Engineer: The target is the DNA-binding protein HU from Lactococcus: MANKKDIVTEVAKKSHVTFKEAEVIVNNLLIEITETLIKGDAVKLTGFGKFEVRKRAERVGRNINTGETIKIKSTISPFFVPGTILNNAVKSGQKK

The starting binder is an antibody Fv: VH: QVQLVQSGAEVKKPGSSVKVSCKASGGSNDFYSIHWVRQAPGQGLEYLGYIHHLFLNPNYNEKFKGRVTITADKSTSTAYMELSSLRSEDTAVYYCARVSPGRGGSYDFYWGQGTMVTVSS VL: DVVMTQSPLSLPVTLGQPASISCRSSQSLIDRSGYNRFYWFQQRPGQSPRRLIYKASDRDSGVPDRFSGSGSGTDFTLKISRVEAEDVGVYYCMQDLRYRLTFGQGTKLEIK

Predicted structure:
Amino acid sequence: MANKKDIVTEVAKKSHVTFKEAEVIVNNLLIEITETLIKGDAVKLTGFGKFEVRKRAERVGRNINTGETIKIKSTISPFFVPGTILNNAVKSGQKK
Amino acid sequence: QVQLVQSGAEVKKPGSSVKVSCKASGGSNDFYSIHWVRQAPGQGLEYLGYIHHLFLNPNYNEKFKGRVTITADKSTSTAYMELSSLRSEDTAVYYCARVSPGRGGSYDFYWGQGTMVTVSS
Amino acid sequence: DVVMTQSPLSLPVTLGQPASISCRSSQSLIDRSGYNRFYWFQQRPGQSPRRLIYKASDRDSGVPDRFSGSGSGTDFTLKISRVEAEDVGVYYCMQDLRYRLTFGQGTKLEIK
Repeated sequence: MANKKDIVTEVAKKSHVTFKEAEVIVNNLLIEITETLIKGDAVKLTGFGKFEVRKRAERVGRNINTGETIKIKSTISPFFVPGTILNNAVKSGQKK
Repeated sequence: QVQLVQSGAEVKKPGSSVKVSCKASGGSNDFYSIHWVRQAPGQGLEYLGYIHHLFLNPNYNEKFKGRVTITADKSTSTAYMELSSLRSEDTAVYYCARVSPGRGGSYDFYWGQGTMVTVSS
Repeated sequence: DVVMTQSPLSLPVTLGQPASISCRSSQSLIDRSGYNRFYWFQQRPGQSPRRLIYKASDRDSGVPDRFSGSGSGTDFTLKISRVEAEDVGVYYCMQDLRYRLTFGQGTKLEIK
């Protein structure tokens, strides 16, 4: 499994910059995506996918241990929605 | 409630270094940065730089590049600002501020109490 | 860096009279969401800065309504409708566009 360090290493090599320079850029990318989502705005990276915030409304569920009806609070969560280009590329790579 | 507590006042000689600490406590959100600002006696506010709490990447005002080092210890929620090669004009109150995304895309600011650093021979 | 220019730098005012402080930025402070990345801070003698106004015109919690902010883009104004003795101090405009804070020079408000 690749981690952030592995990705930054390859980004640095491909971009002909130091690891440190690439790391700063990658960190700032993650910060900017995060701050944009905190505002409630989406981040669309054309050809790759979209980061967005989704709100799930309050609903009714059951306590699995007691069987009692409970209220499930509304939630707000970040999501990544892959674009068609990314989906297709991954599917093609798995055919073999 | 968010609170920032800075280390105590310091008296330093020219050519030496000072390291000021800033401990952040309270708040439910780990997504913030610690910014450093100073104020010489009778003067305005001057920006030194920041460090992000989660990513630990610092950014410096170019005026101070080479003399200022900003670090943080995530496990203790403490940031540090070290200023080297001190001169008399570095005499100032040094403030830290916790800066996080807030209402309507603005930032929330929580200031430390300030640390007086006096540089004299 | 974004340069913030305040005027006046010294503002003597008679108690009960209005006061006005201007701040101009070297570039537009409107972010891509349409919000002004502009703030007013008050610093009373011997104290840390206190936020008064954020987003150019929104008062912070606990700030009296005699304080009002206006303006957009590059030109901003702080007004105090009736100056009180507790308003003595230095007022700073500040911007946080691109996560790099810059401040105006400060306006020292005094009771004459």

Where do they meet?

Analyst: Mostly along a helical stretch of HU. Heavy chain (HC) residues cover the target's nonpolar Leu30, Ile31 and Ile38 and reach Glu35, while the light chain (LC) faces its charged Glu32, Lys39 and Asp41. Numbering is sequential along each chain. All structures and binding effects here are computed, not measured.

Engineer: Call the running best the template. How does a round with HC p.Pro101Arg and LC p.Arg32Asn fare?

Analyst: HC Pro101 rests against target Glu35 and Ile38; LC Arg32 forms a salt bridge with target Glu32 and a hydrogen bond with Thr36. The pair underperforms in silico, so the start remains the template. No reliable placement emerges, and neither swap can be blamed alone.

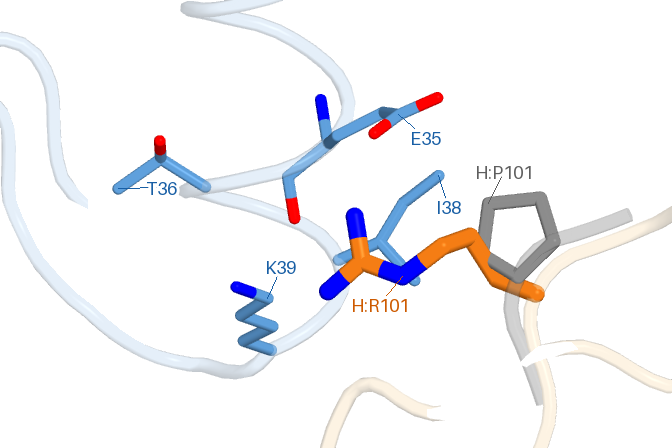
HC p.Pro101Arg is overlaid on the earlier pose, with the old side chain gray, the new one orange, and target Glu35, Thr36, Ile38 and Lys39 blue. Each close-up shows one of several predicted models, with close polar atoms joined by dashes; the text follows the consensus of the predictions, so the two can differ.

Engineer: What about HC p.Arg103Tyr with LC p.Tyr99Arg?

Analyst: HC Arg103 has no stable contact, and LC Tyr99 only grazes target Glu35. This variant comes out ahead in the prediction and becomes the template. HC Tyr103 also lacks a stable contact, but LC Arg99 lies against target Ile31 and forms salt bridges with Glu32 and Glu35. Charge pairing probably helps, though this round doesn't separate the swaps.

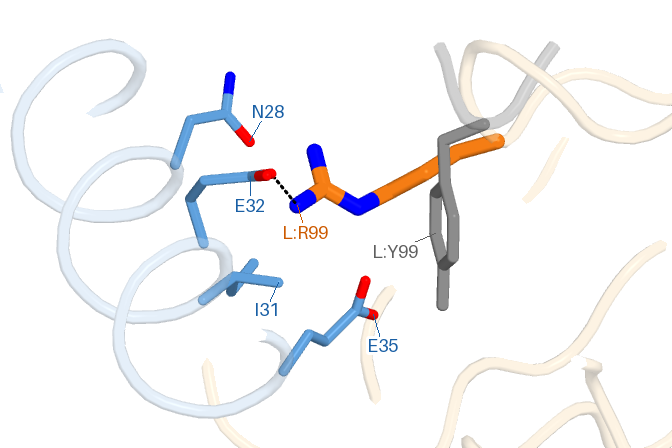
LC p.Tyr99Arg appears with target Asn28, Ile31, Glu32 and Glu35.

Engineer: And HC p.Phe31Pro plus HC p.Pro101Ile?

Analyst: HC Phe31 covers target Ile31, Thr34 and Glu35, while HC Pro101 meets Glu35 and Ile38. The result is far inferior by the score, with no dependable pose. Losing an aromatic surface while changing proline's backbone constraints in both loops may spoil the fit.

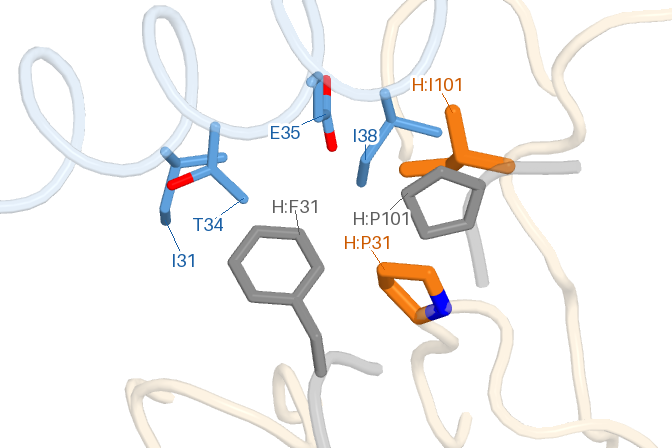
HC p.Phe31Pro and HC p.Pro101Ile are shown with target Ile31, Thr34, Glu35 and Ile38.

Engineer: What does HC p.Phe55Leu do?

Analyst: HC Phe55 sits against target Asn27, Leu30 and Ile31. The variant is predicted to bind more weakly. Leucine keeps Asn27 and Ile31 but misses Leu30, suggesting that the ring's reach matters.

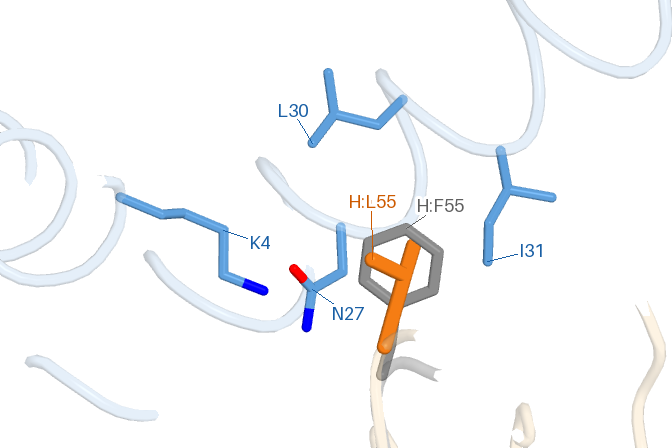
HC p.Phe55Leu is drawn beside target Lys4, Asn27, Leu30 and Ile31.

Engineer: Suppose HC p.Phe55Leu comes with LC p.Arg99Tyr?

Analyst: HC Phe55 covers that same patch, and LC Arg99 engages target Ile31, Glu32 and Glu35. The combination comes out far behind in the prediction and cannot be placed reliably. Since leucine alone costs less, the arginine appears to contribute, plausibly through its charge.

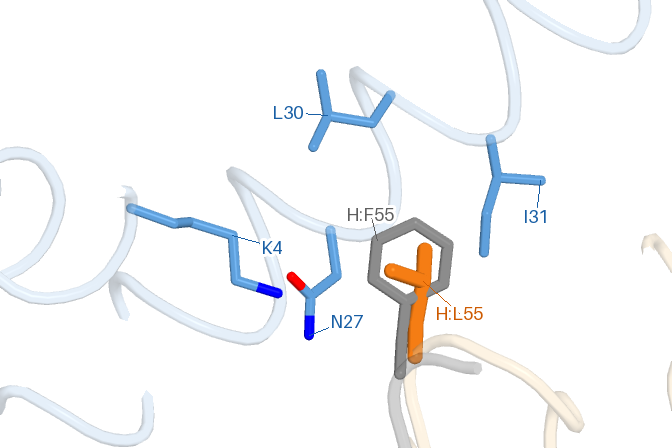
HC p.Phe55Leu, from this pair, appears with target Asn27, Leu30 and Ile31.

Engineer: How about HC p.Phe31Arg and LC p.Arg99Ile?

Analyst: HC Phe31 contacts target Ile31, Thr34 and Glu35; LC Arg99 touches Ile31 and pairs with the glutamates. Together the swaps are computed to be strongly unfavorable. The pose is uncertain, but putting charge on a largely nonpolar patch while removing it from an acidic one could explain that.

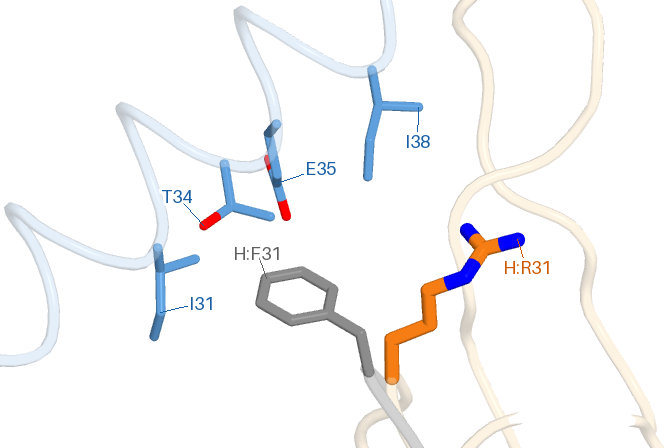
HC p.Phe31Arg is overlaid on the earlier pose near target Ile31, Thr34, Glu35 and Ile38.

Engineer: And HC p.Phe55Ile alone?

Analyst: This again replaces the ring over target Asn27, Leu30 and Ile31. It underperforms in silico, leaving no trustworthy contacts to inspect. As with leucine, hydrophobicity alone seems insufficient.

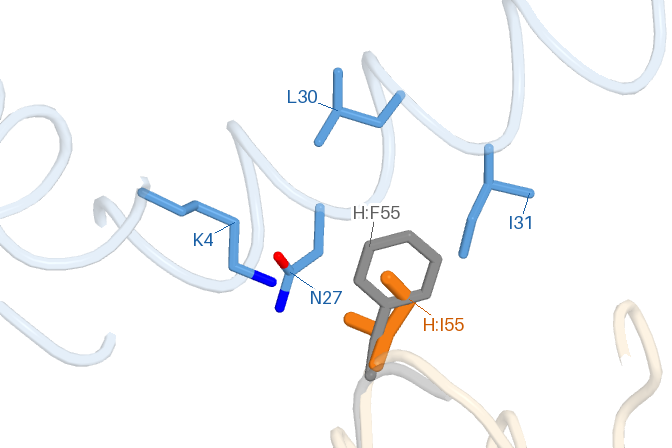
HC p.Phe55Ile is shown with target Asn27, Leu30 and Ile31.

Engineer: What happens with HC p.Phe55Thr and LC p.Asp31Ser?

Analyst: HC Phe55 spans the target's Leu30 patch, and LC Asp31 makes a salt bridge with target Lys39. The variant is predicted to bind much more weakly, so the template from round two stands. Without a credible pose, I can only infer that lost nonpolar surface, lost charge pairing or both are responsible.

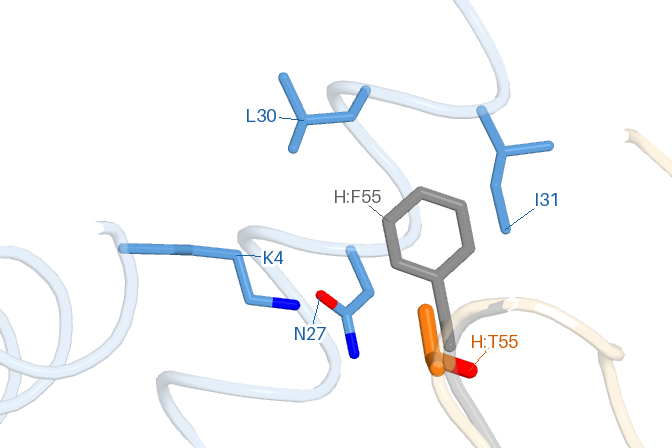
HC p.Phe55Thr is superimposed on the earlier pose beside target Asn27, Leu30 and Ile31.

Engineer: What about HC p.Asp108Phe with LC p.Arg32Ser?

Analyst: HC Asp108 has no lasting contact. LC Arg32 bonds to target Glu32 and Thr36 but sits near the similarly charged Lys39. The pair outperforms the template in silico and replaces it. HC Phe108 makes no lasting contact either, and LC Ser32 just brushes target Lys39 and Asp41. Elsewhere, HC Tyr103 now meets target Gly40, HC Gly104 hydrogen-bonds backbone to backbone with target Lys39, and LC Ser33 settles against target Asp41. Relieved repulsion may let the loops close in, although either swap could be responsible.

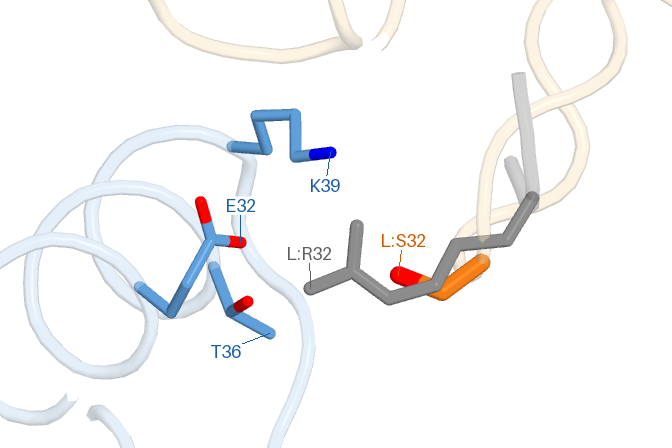
LC p.Arg32Ser appears with target Glu32, Thr36 and Lys39.

Engineer: How does HC p.Pro101Leu compare?

Analyst: HC Pro101 still rests on target Glu35 and Ile38. Leucine is inferior by the score. It touches Glu35 and Lys39, leaving Ile38, and HC Tyr107 loses its hydrogen bond to target Glu35. Proline probably helps shape this loop.

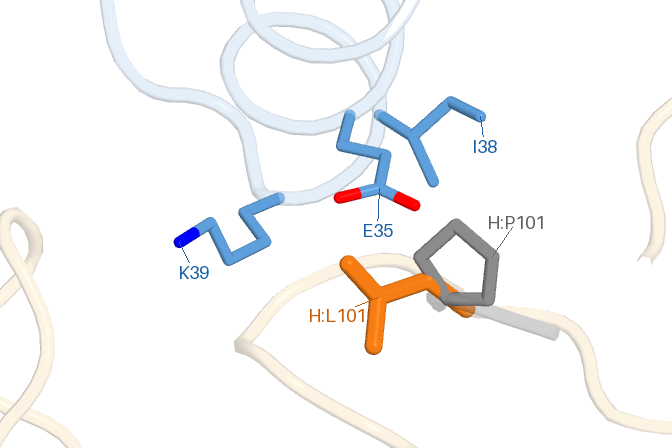
HC p.Pro101Leu is drawn with target Glu35, Ile38 and Lys39.

Engineer: And a round with HC p.Gly102Asn and LC p.Tyr35Gln?

Analyst: HC Gly102 skims target Ile38 and Lys39, and LC Tyr35 skims that lysine too. These swaps are computed to be unfavorable. HC Asn102 remains marginal and LC Gln35 has no stable contact, while LC Asp31 loses its salt bridge and LC Ser33 its packing against target Asp41. Peripheral residues may position their neighbors.

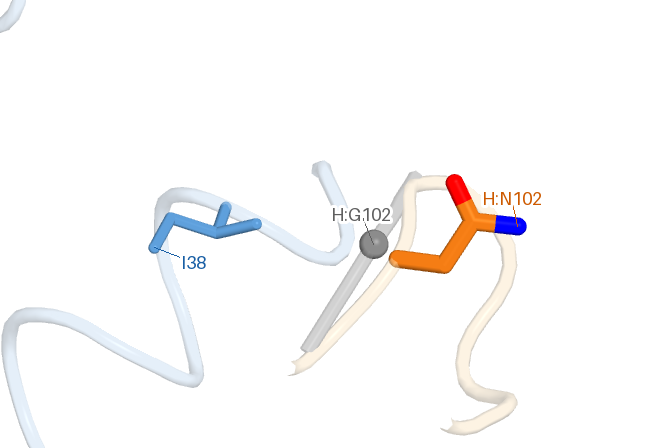
HC p.Gly102Asn is shown beside target Ile38.

Engineer: What of HC p.Pro101Asn with LC p.Ser33Lys?

Analyst: HC Pro101 contacts target Glu35 and Ile38; LC Ser33 touches and hydrogen-bonds to target Asp41. The prediction puts this pair far behind. HC Asn101 hydrogen-bonds to target Glu35, and LC Lys33 meets target Gly40 and forms a salt bridge with Asp41. However, HC Gly104 and LC Asp31 lose their bonds to target Lys39, and HC Tyr107 its bond to Glu35. The new contacts apparently cannot repay that disruption.

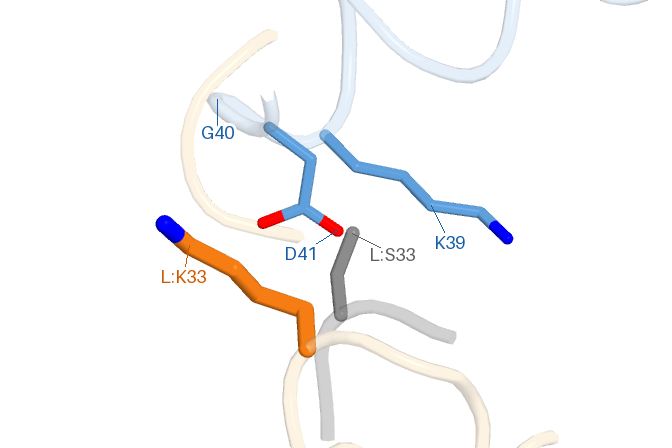
LC p.Ser33Lys appears near target Lys39, Gly40 and Asp41, with the old binder overlaid on the new pose.

Engineer: How do HC p.Tyr103Trp and HC p.Gly105Asp fare?

Analyst: HC Tyr103 lies on target Gly40, and HC Gly105 grazes target Lys39. The variant underperforms badly in silico. Neither new residue holds a contact. LC Arg99 gains packing against target Glu35, but HC Pro101 leaves target Ile38, and the hydrogen bonds from HC Gly104 and HC Tyr107 disappear. Extra bulk or lost glycine flexibility may distort the loop.

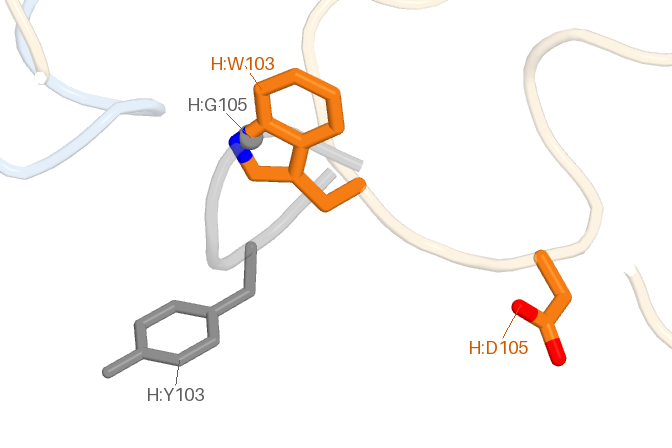
HC p.Tyr103Trp and HC p.Gly105Asp are shown with the old binder overlaid on the new pose and no target residue close enough to draw.

Engineer: And HC p.Tyr103Leu by itself?

Analyst: It replaces the ring on target Gly40. Weaker binding is predicted, so the template from round nine stays. Leucine only brushes target Ile38, Lys39 and Gly40, and LC Ser33 loses its packing against target Asp41. Tyrosine's flat face probably suits that glycine better.

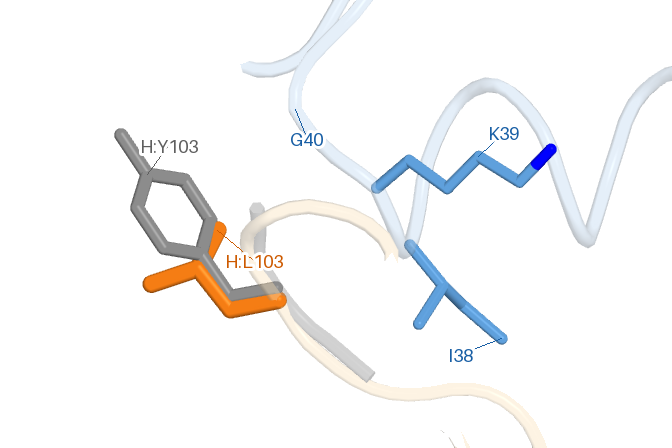
HC p.Tyr103Leu is drawn with target Ile38, Lys39 and Gly40.

Engineer: What does HC p.Ser33Trp do?

Analyst: HC Ser33 has no consistent contact with the target. The variant is predicted to bind more tightly and becomes the template. Tryptophan reaches target Ile31 and Glu35, likely filling space that serine leaves empty.

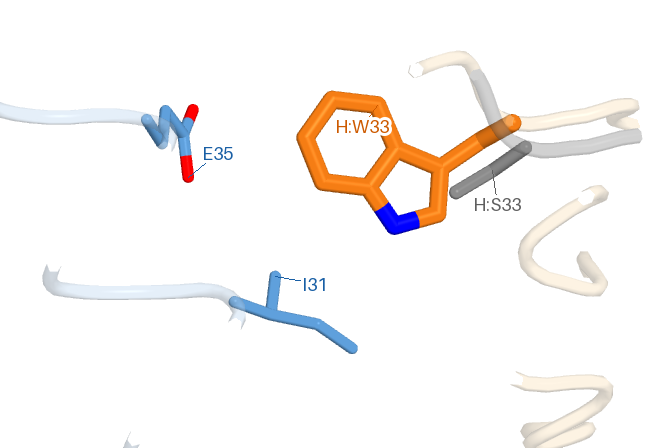
HC p.Ser33Trp appears with target Ile31 and Glu35.

Engineer: Which design ranks highest overall?

Analyst: That one, carrying HC p.Ser33Trp, HC p.Arg103Tyr, HC p.Asp108Phe, LC p.Arg32Ser and LC p.Tyr99Arg. It comes out far ahead of the start in the prediction, with moderate confidence in the modelled interface. Its sequence is: VH: QVQLVQSGAEVKKPGSSVKVSCKASGGSNDFYWIHWVRQAPGQGLEYLGYIHHLFLNPNYNEKFKGRVTITADKSTSTAYMELSSLRSEDTAVYYCARVSPGYGGSYFFYWGQGTMVTVSS VL: DVVMTQSPLSLPVTLGQPASISCRSSQSLIDSSGYNRFYWFQQRPGQSPRRLIYKASDRDSGVPDRFSGSGSGTDFTLKISRVEAEDVGVYYCMQDLRRRLTFGQGTKLEIK

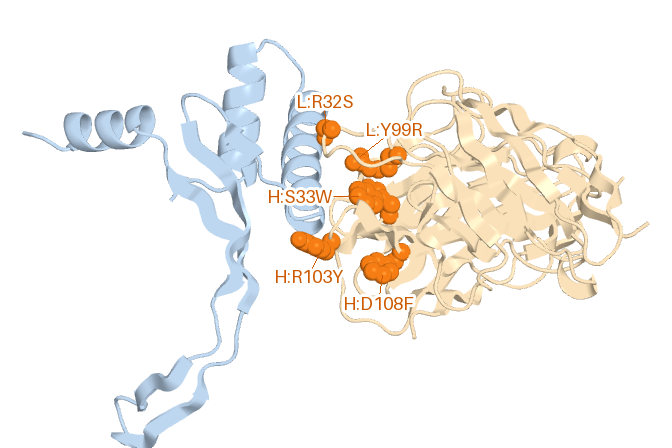
The whole final complex shows the target pale blue, the binder pale orange, and side chains that differ from the start as orange spheres.

Engineer: So what does this target want from a binder?

Analyst: The predictions favor aromatics around target Ile31, supplied by HC Phe31, HC Trp33 and HC Phe55, with single swaps supporting the latter two. They also favor complementary charges: LC Arg99 for target Glu32 and Glu35, and probably LC Asp31 for target Lys39. Toward the helix's end, they prefer HC Pro101 and HC Tyr103, in a loop that lets HC Gly104 and HC Tyr107 hydrogen-bond to the target.

They disfavor smaller aliphatic residues at HC position 55 and replacements for that proline or HC Tyr103. Less certainly, since those swaps come in pairs, they argue against replacing the loop's glycines or placing positive LC residues near target Lys39. A new contact is best judged alongside the neighboring contacts it displaces.